Scientist: The target is D-tyrosyl-tRNA(Tyr) deacylase from Coprothermobacter: MILVISRVSSASITCDGKEIGSIDKGLVCFVGLEKGDNTENVRRGALKVSDIKIFENENGRLGLSLKDIDGSVMAVSNFTLAGFVEGRRLSFDNALPFEEAKSLFEEFCNSLDAKKKVCSVFGSYMEITMKHDGPVNVIFRI

The starting design is a 75-residue minibinder: GKKEELKETFSLKPDPLGPDRVQMMLTVKVKGGDNEVIVSMAIPKKEATPEKIEAYREDLSSIAREQLEDFLEEQ

Where do they meet?

Colleague: Binder residues 36 to 42 form a strand that pairs with the target's P135 to R141. Beside it, a binder helix lies across the target's I52, L62 and F140, reaching its positively charged R44, K48 and R61. All the structures and outcomes here are computed, not measured. Each variant is compared with the reference, the best design so far.

Scientist: In the binder's helix, F71 rests against target R44 and I142, while E74 grazes target E40 and R44. True or false: F71M/E74K binds less tightly than the starting design.

Colleague: True, it's predicted to bind less tightly, so the reference stays. M71 touches target F140 and I142 but loses R44, and K74 lies against that arginine. Losing the aromatic ring or bringing two positive charges together could each be responsible.

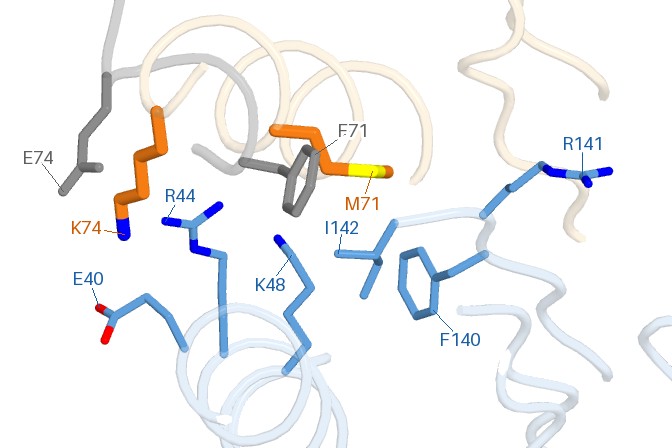
F71M/E74K near target R44, F140 and I142, with old side chains gray, new ones orange and target residues blue. The close-ups each come from a single predicted structure, whose polar contacts are dashed; some don't hold up in repeat predictions, and the text doesn't count them.

Scientist: Binder D59 lies against target R61 and L62, with a salt bridge to the arginine and a hydrogen bond to the leucine's backbone. Explain what D59Q does to binding.

Colleague: It leaves predicted binding about unchanged and isn't kept. The salt bridge goes, as do binder A55's contacts with R61. Glutamine still touches R61 and bonds to L62's backbone, which may be why the charge is dispensable.

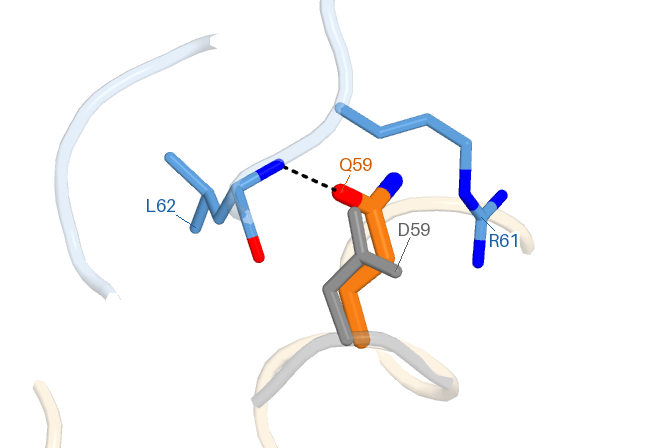
D59Q beside target R61 and L62.

Scientist: D34, in a binder loop, only brushes target R141. What happens to affinity with D34E?

Colleague: Computed affinity holds steady, and D34 stays. The longer acid still just brushes R141, so this position seems to lie at the margin of the interface.

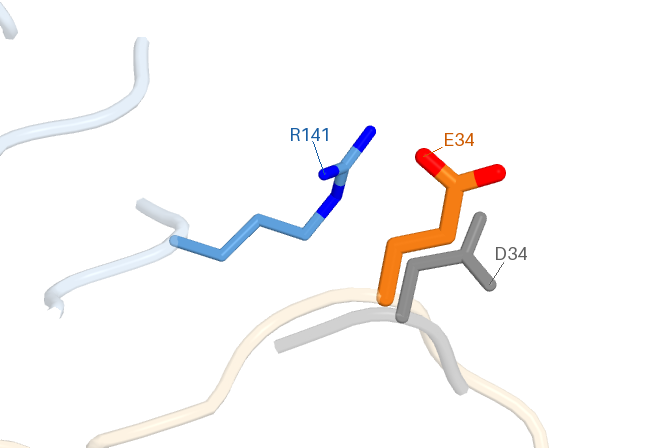
D34E near target R141.

Scientist: Back to binder F71, which touches target R44 and I142 and hydrogen-bonds to R44 through its backbone. What's F71W likely to do to binding?

Colleague: Likely enhance it, according to the prediction, and this becomes the reference. Tryptophan keeps those contacts and also reaches target N41 and K48. Its broader ring probably covers more of the target helix, where the long stems of arginine and lysine offer surface for packing.

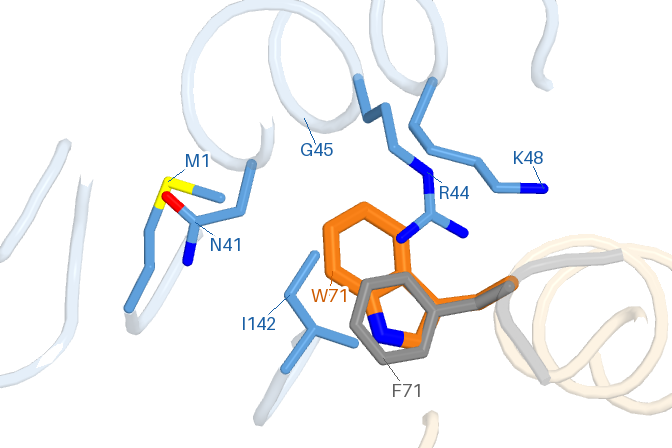
F71W among target N41, R44, K48 and I142.

Scientist: Binder D34 skims target R141, and I63, in the helix, nestles against target I52, I54 and L62. True or false: D34N/I63R binds less tightly than the reference.

Colleague: False; predicted binding is roughly equal, and neither mutation is kept. N34 remains marginal. R63 trades the hydrophobic contacts for a hydrogen bond to target L62's backbone and contact with the like-charged K53. Binder A55 loses its bond to target R61, and D70 its salt bridge to target K48. The contacts don't explain why this costs so little.

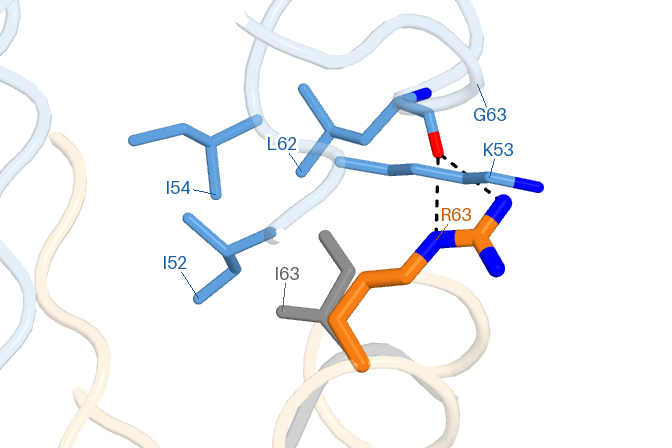
I63R near target I52, K53, I54 and L62.

Scientist: Binder S40 pairs backbones with target N137, D59 holds target R61 and L62, and Q67 hydrogen-bonds to target K48 while touching I52 and F140. Explain what S40G/D59Y/Q67D does.

Colleague: It severely impairs predicted binding and is discarded. No reliable bound arrangement emerges, so there are no new contacts to read. Glycine may loosen the strand, tyrosine may crowd the target's loop, or aspartate may sit badly by hydrophobic residues, but the three can't be separated.

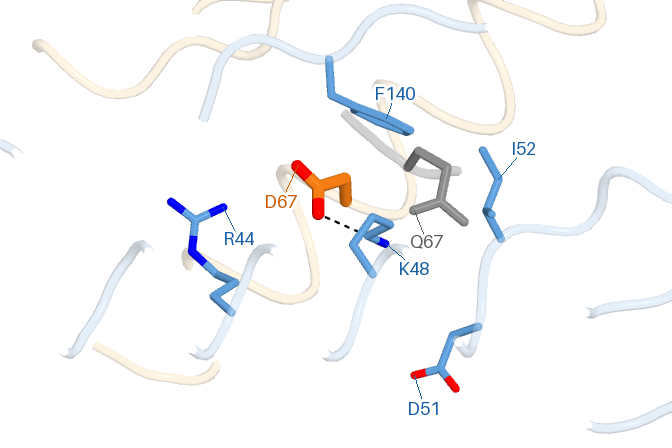
Q67D with target K48, D51, I52 and F140.

Scientist: M41, on the binder's strand, touches target V136, and I63 meets target I52, I54 and L62. What happens to affinity with M41Q/I63L?

Colleague: Predicted affinity falls, so the reference stands. Q41 still touches V136, while L63 keeps I52 and I54 but loses L62. A polar amide against valine may be unfavorable, or leucine's different branching may fit less well.

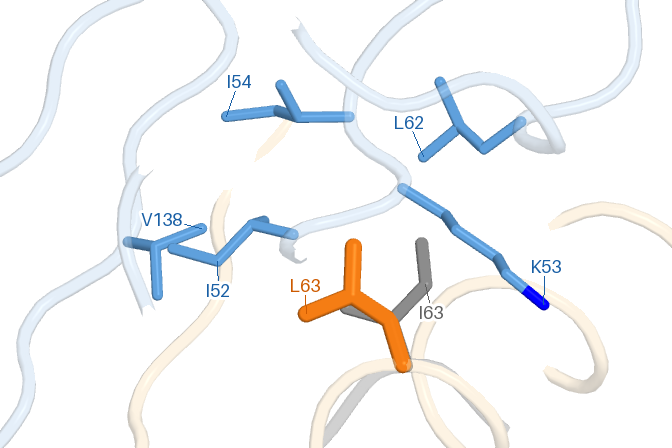
I63L against target I52, I54 and L62.

Scientist: Binder S40 makes backbone hydrogen bonds with target N137. What's S40T likely to do?

Colleague: Likely nothing, going by the computation, and serine stays. Threonine suits strands and preserves the pairing. Since that contact runs through the backbone, an extra methyl presumably adds little.

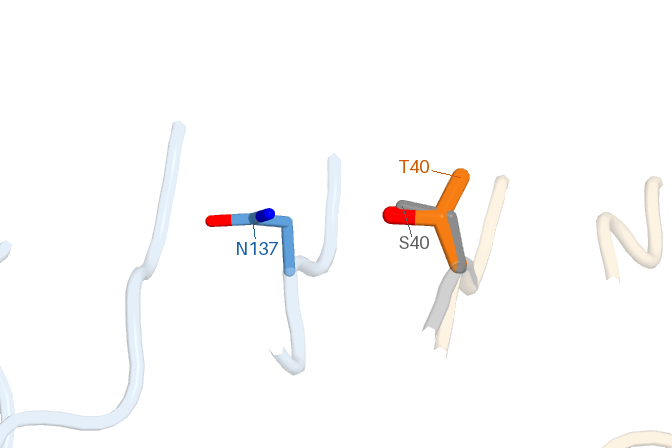
S40T opposite target N137.

Scientist: Binder D34 grazes target R141, Q67 bonds to target K48 and touches I52 and F140, and E74 now has no stable contact. True or false: D34K/Q67H/E74Q binds less tightly than the reference.

Colleague: False; it's predicted to bind more tightly, and all three mutations enter the reference. H67 keeps the K48 hydrogen bonds and the I52 and F140 contacts, and now also presses against target K48 and D51. Q74 hydrogen-bonds to target R44, while K34 stays peripheral. A ring that both packs and bonds plausibly suits this partly polar patch, though the gain belongs to the set.

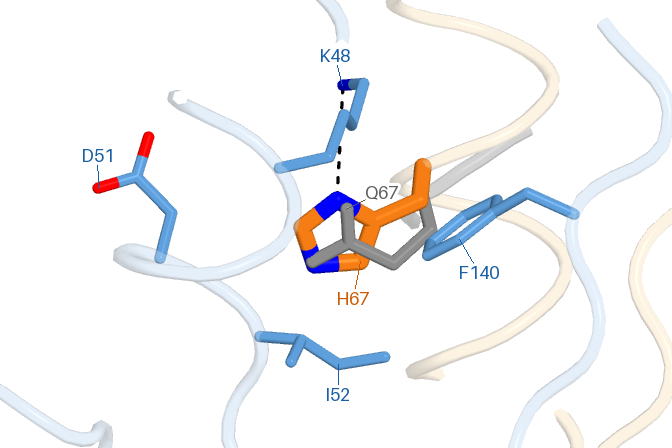
Q67H among target K48, D51, I52 and F140.

Scientist: Binder loop residue N35 now has only glancing contact with target R141 and I142. Explain what N35Q does to binding.

Colleague: It impairs binding in the prediction and is dropped. Q35 makes the same faint contacts, but binder H67 loses its hydrogen bonds to target K48. Perhaps asparagine supports a loop shape that helps seat the binder, although the local contacts don't show that.

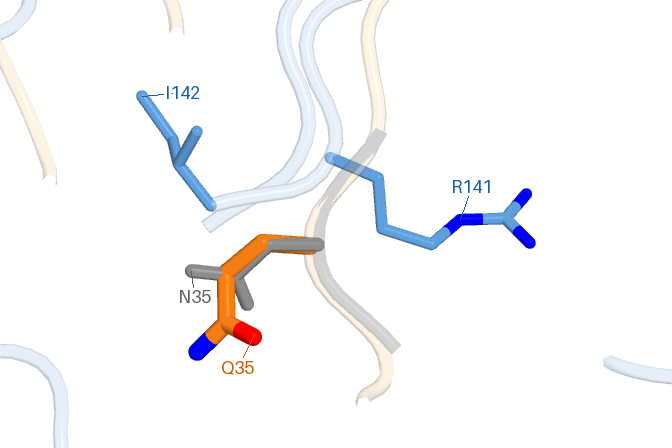
N35Q near target R141 and I142.

Scientist: Binder M41 now touches target L62 and V136. A55 touches target R61 and bonds to it through the backbone, and Q74 bonds to target R44. What happens to affinity with M41E/A55L/Q74R?

Colleague: Modelled affinity falls, and none is kept. E41 retains its contacts but sits near the target's negative E56, and R74 lies against the positive R44 without the hydrogen bonds. L55 hardly reaches R61, and binder E58 and D59 lose some of their hold on that target loop. Charge repulsion and a disturbed loop contact are both plausible causes.

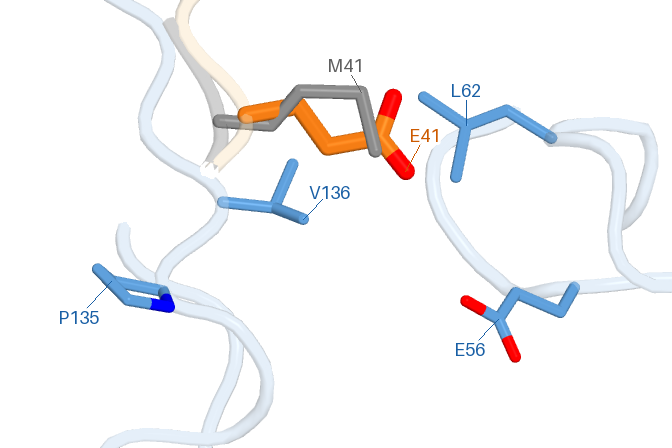
M41E near target E56, L62 and V136.

Scientist: Binder K34 brushes target R141, V39 rests on target V138, and A42 touches target P135 and pairs with its backbone. What's K34G/V39I/A42L likely to do?

Colleague: Likely nothing much, the prediction says, so the reference is unchanged. All three keep the same partners, though binder H67 loses a hydrogen bond to target K48. The larger strand side chains find no new target residues, which may explain the flat result.

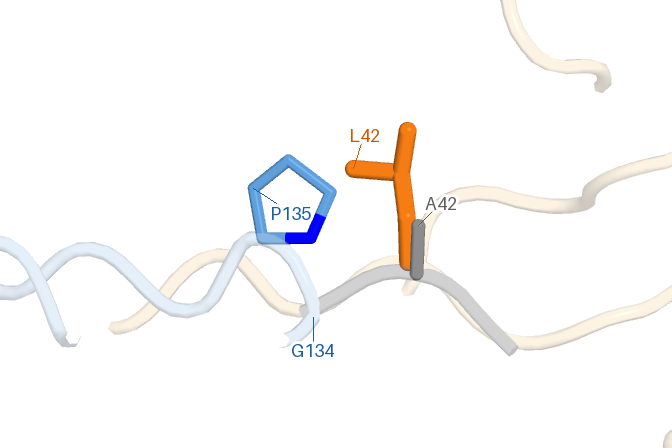
A42L beside target G134 and P135.

Scientist: Binder S40 still pairs with target N137. True or false: on the present reference, S40T binds less tightly.

Colleague: False; computed binding is again roughly equal, and S40 remains. The backbone pairing persists, so either small hydroxyl side chain seems to serve.

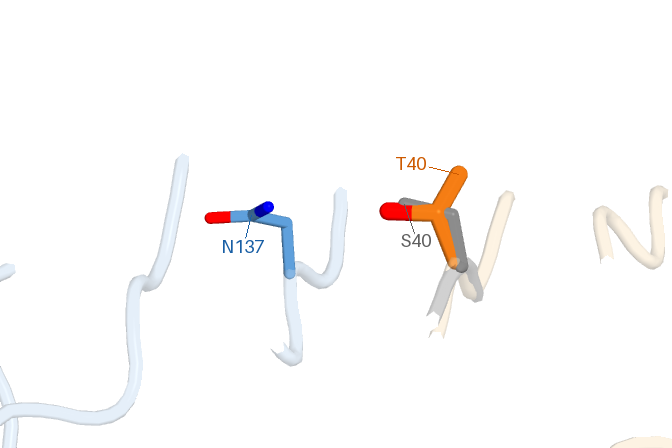
S40T next to target N137.

Scientist: Binder M41 contacts target L62 and V136, H67 meets target K48, D51, I52 and F140, and W71 covers target N41, R44 and I142. Explain what M41R/H67K/W71L does.

Colleague: It greatly impairs predicted binding, leaving no trustworthy model of the complex, and is rejected. It removes two rings and places positive charges beside target K48 and the hydrophobic V136. Any of these could contribute.

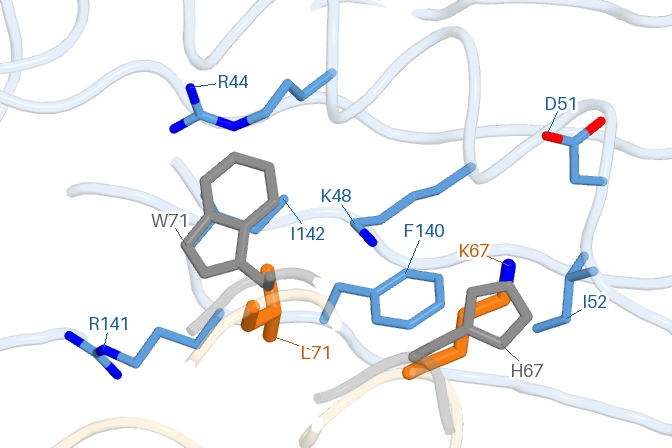
H67K/W71L with target R44, K48, F140 and I142.

Scientist: E58, in the binder's helix, forms a salt bridge with target R61. What happens to affinity with E58Y?

Colleague: Predicted affinity holds steady, and glutamate stays. Tyrosine scarcely touches R61. The lost bridge may matter little because binder D59 also pairs with that arginine.

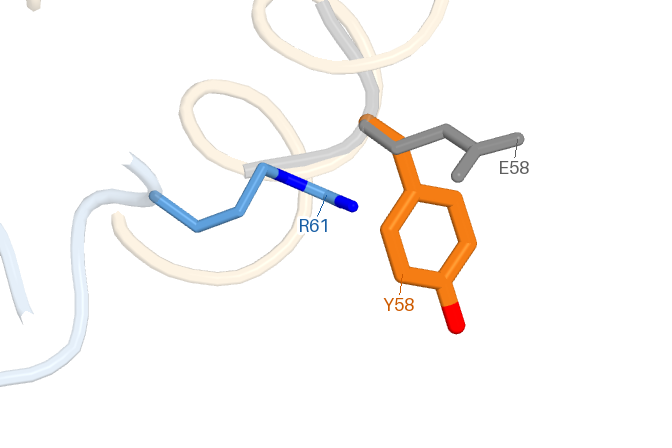
E58Y near target R61.

Scientist: Binder E36 lies against target R141, with backbone pairing and a salt bridge. M41 touches target L62 and V136, and D70 forms a salt bridge with target K48. What's E36A/M41S/D70N likely to do?

Colleague: Likely diminish it sharply, by the prediction, so it's set aside. No dependable complex is obtained. Removing both acids and shrinking a hydrophobic side chain may weaken strand and helix together, but the individual costs are unknown.

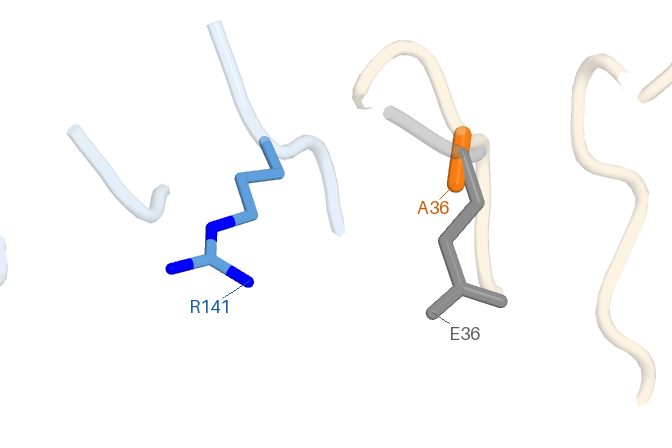
E36A opposite target R141.

Scientist: Binder N35 skims target R141 and I142, while D59 has its salt bridge to target R61 and its hydrogen bond to L62's backbone. True or false: N35Y/D59L binds less tightly than the reference.

Colleague: True, it's predicted to bind far less tightly and isn't kept. Y35 settles against target I142, and binder W71 gains target G45. L59 still touches R61 and L62 but loses both polar interactions. Binder E36 also loses its bridge to target R141, and A55 its hold on R61. Since D59Q was tolerated, the backbone hydrogen bond may matter more than the charge, though N35Y could equally be responsible.

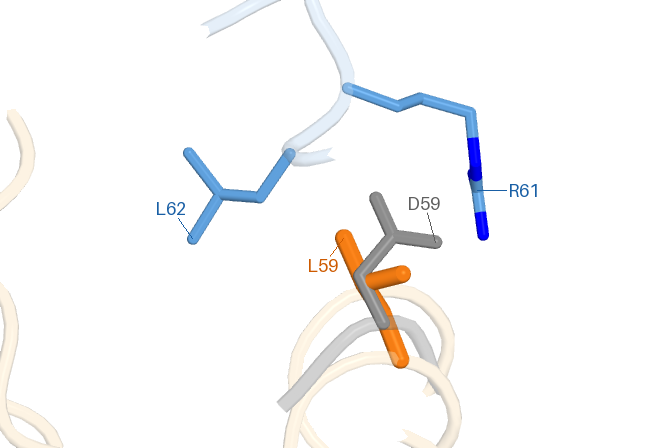
D59L against target R61 and L62.

Scientist: Binder V39 rests on target V138, and A55 touches target R61 with a backbone hydrogen bond. Explain what V39I/A55E does to binding.

Colleague: It enhances predicted binding and becomes the reference. I39 stays on V138, and E55 lies against R61 without the backbone bond. Binder K52 gains a hydrogen bond to target G60's backbone, and binder L60 now touches target L62. The helix may sit better against this loop, with glutamate suiting the nearby positive charge, though it forms no salt bridge. V39I appeared earlier in a neutral variant, but neither mutation is tested alone.

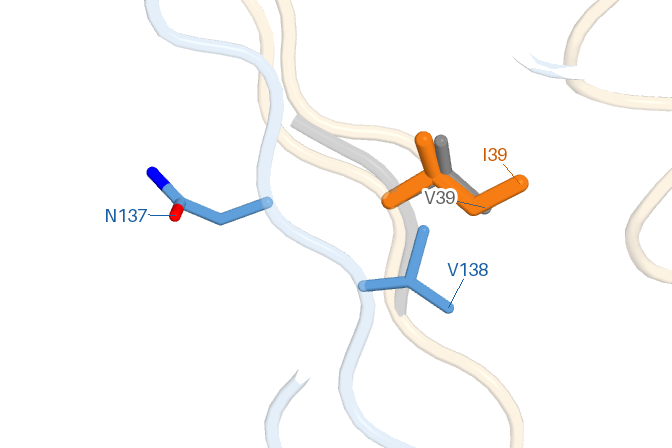
V39I beside target N137 and V138.

Scientist: Which design is best overall?

Colleague: That last one, which is predicted to bind far better than the start. It carries D34K/V39I/A55E/Q67H/W71 in place of the original residues, the tryptophan coming from F71W, along with E74Q: GKKEELKETFSLKPDPLGPDRVQMMLTVKVKGGKNEVIISMAIPKKEATPEKIEEYREDLSSIAREHLEDWLEQQ

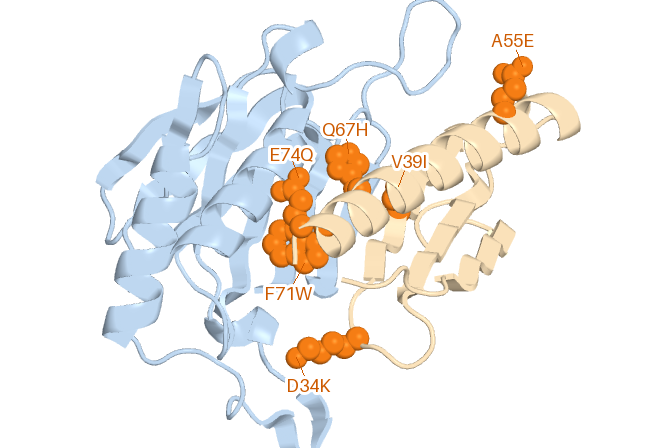
The final complex, with the target pale blue, the binder pale orange and the side chains that differ from the start as orange spheres.

Scientist: So what does this target want from a binder?

Colleague: The predictions favor a strand paired with target P135 to R141, with an acid at binder 36 for R141 and hydrophobic side chains at 37, 39 and 41 for F140, V138 and V136. Serine and threonine both serve at 40.

Along the binder's helix, they favor a large aromatic at 71, where tryptophan is the only mutation shown to help on its own. The best design also has histidine at 67 and aspartate at 70 facing target K48, isoleucine at 63 on target I52 and L62, and glutamate at 55 by target R61. Position 59 seems to want a polar side chain that can bond to target L62's backbone. Positions 34 and 58 appear tolerant.

The predictions argue against replacing binder N35, putting polar or charged residues at 41, or placing a positive charge at 74 next to target R44. Those last two cautions rest on combined mutations, so they are less certain.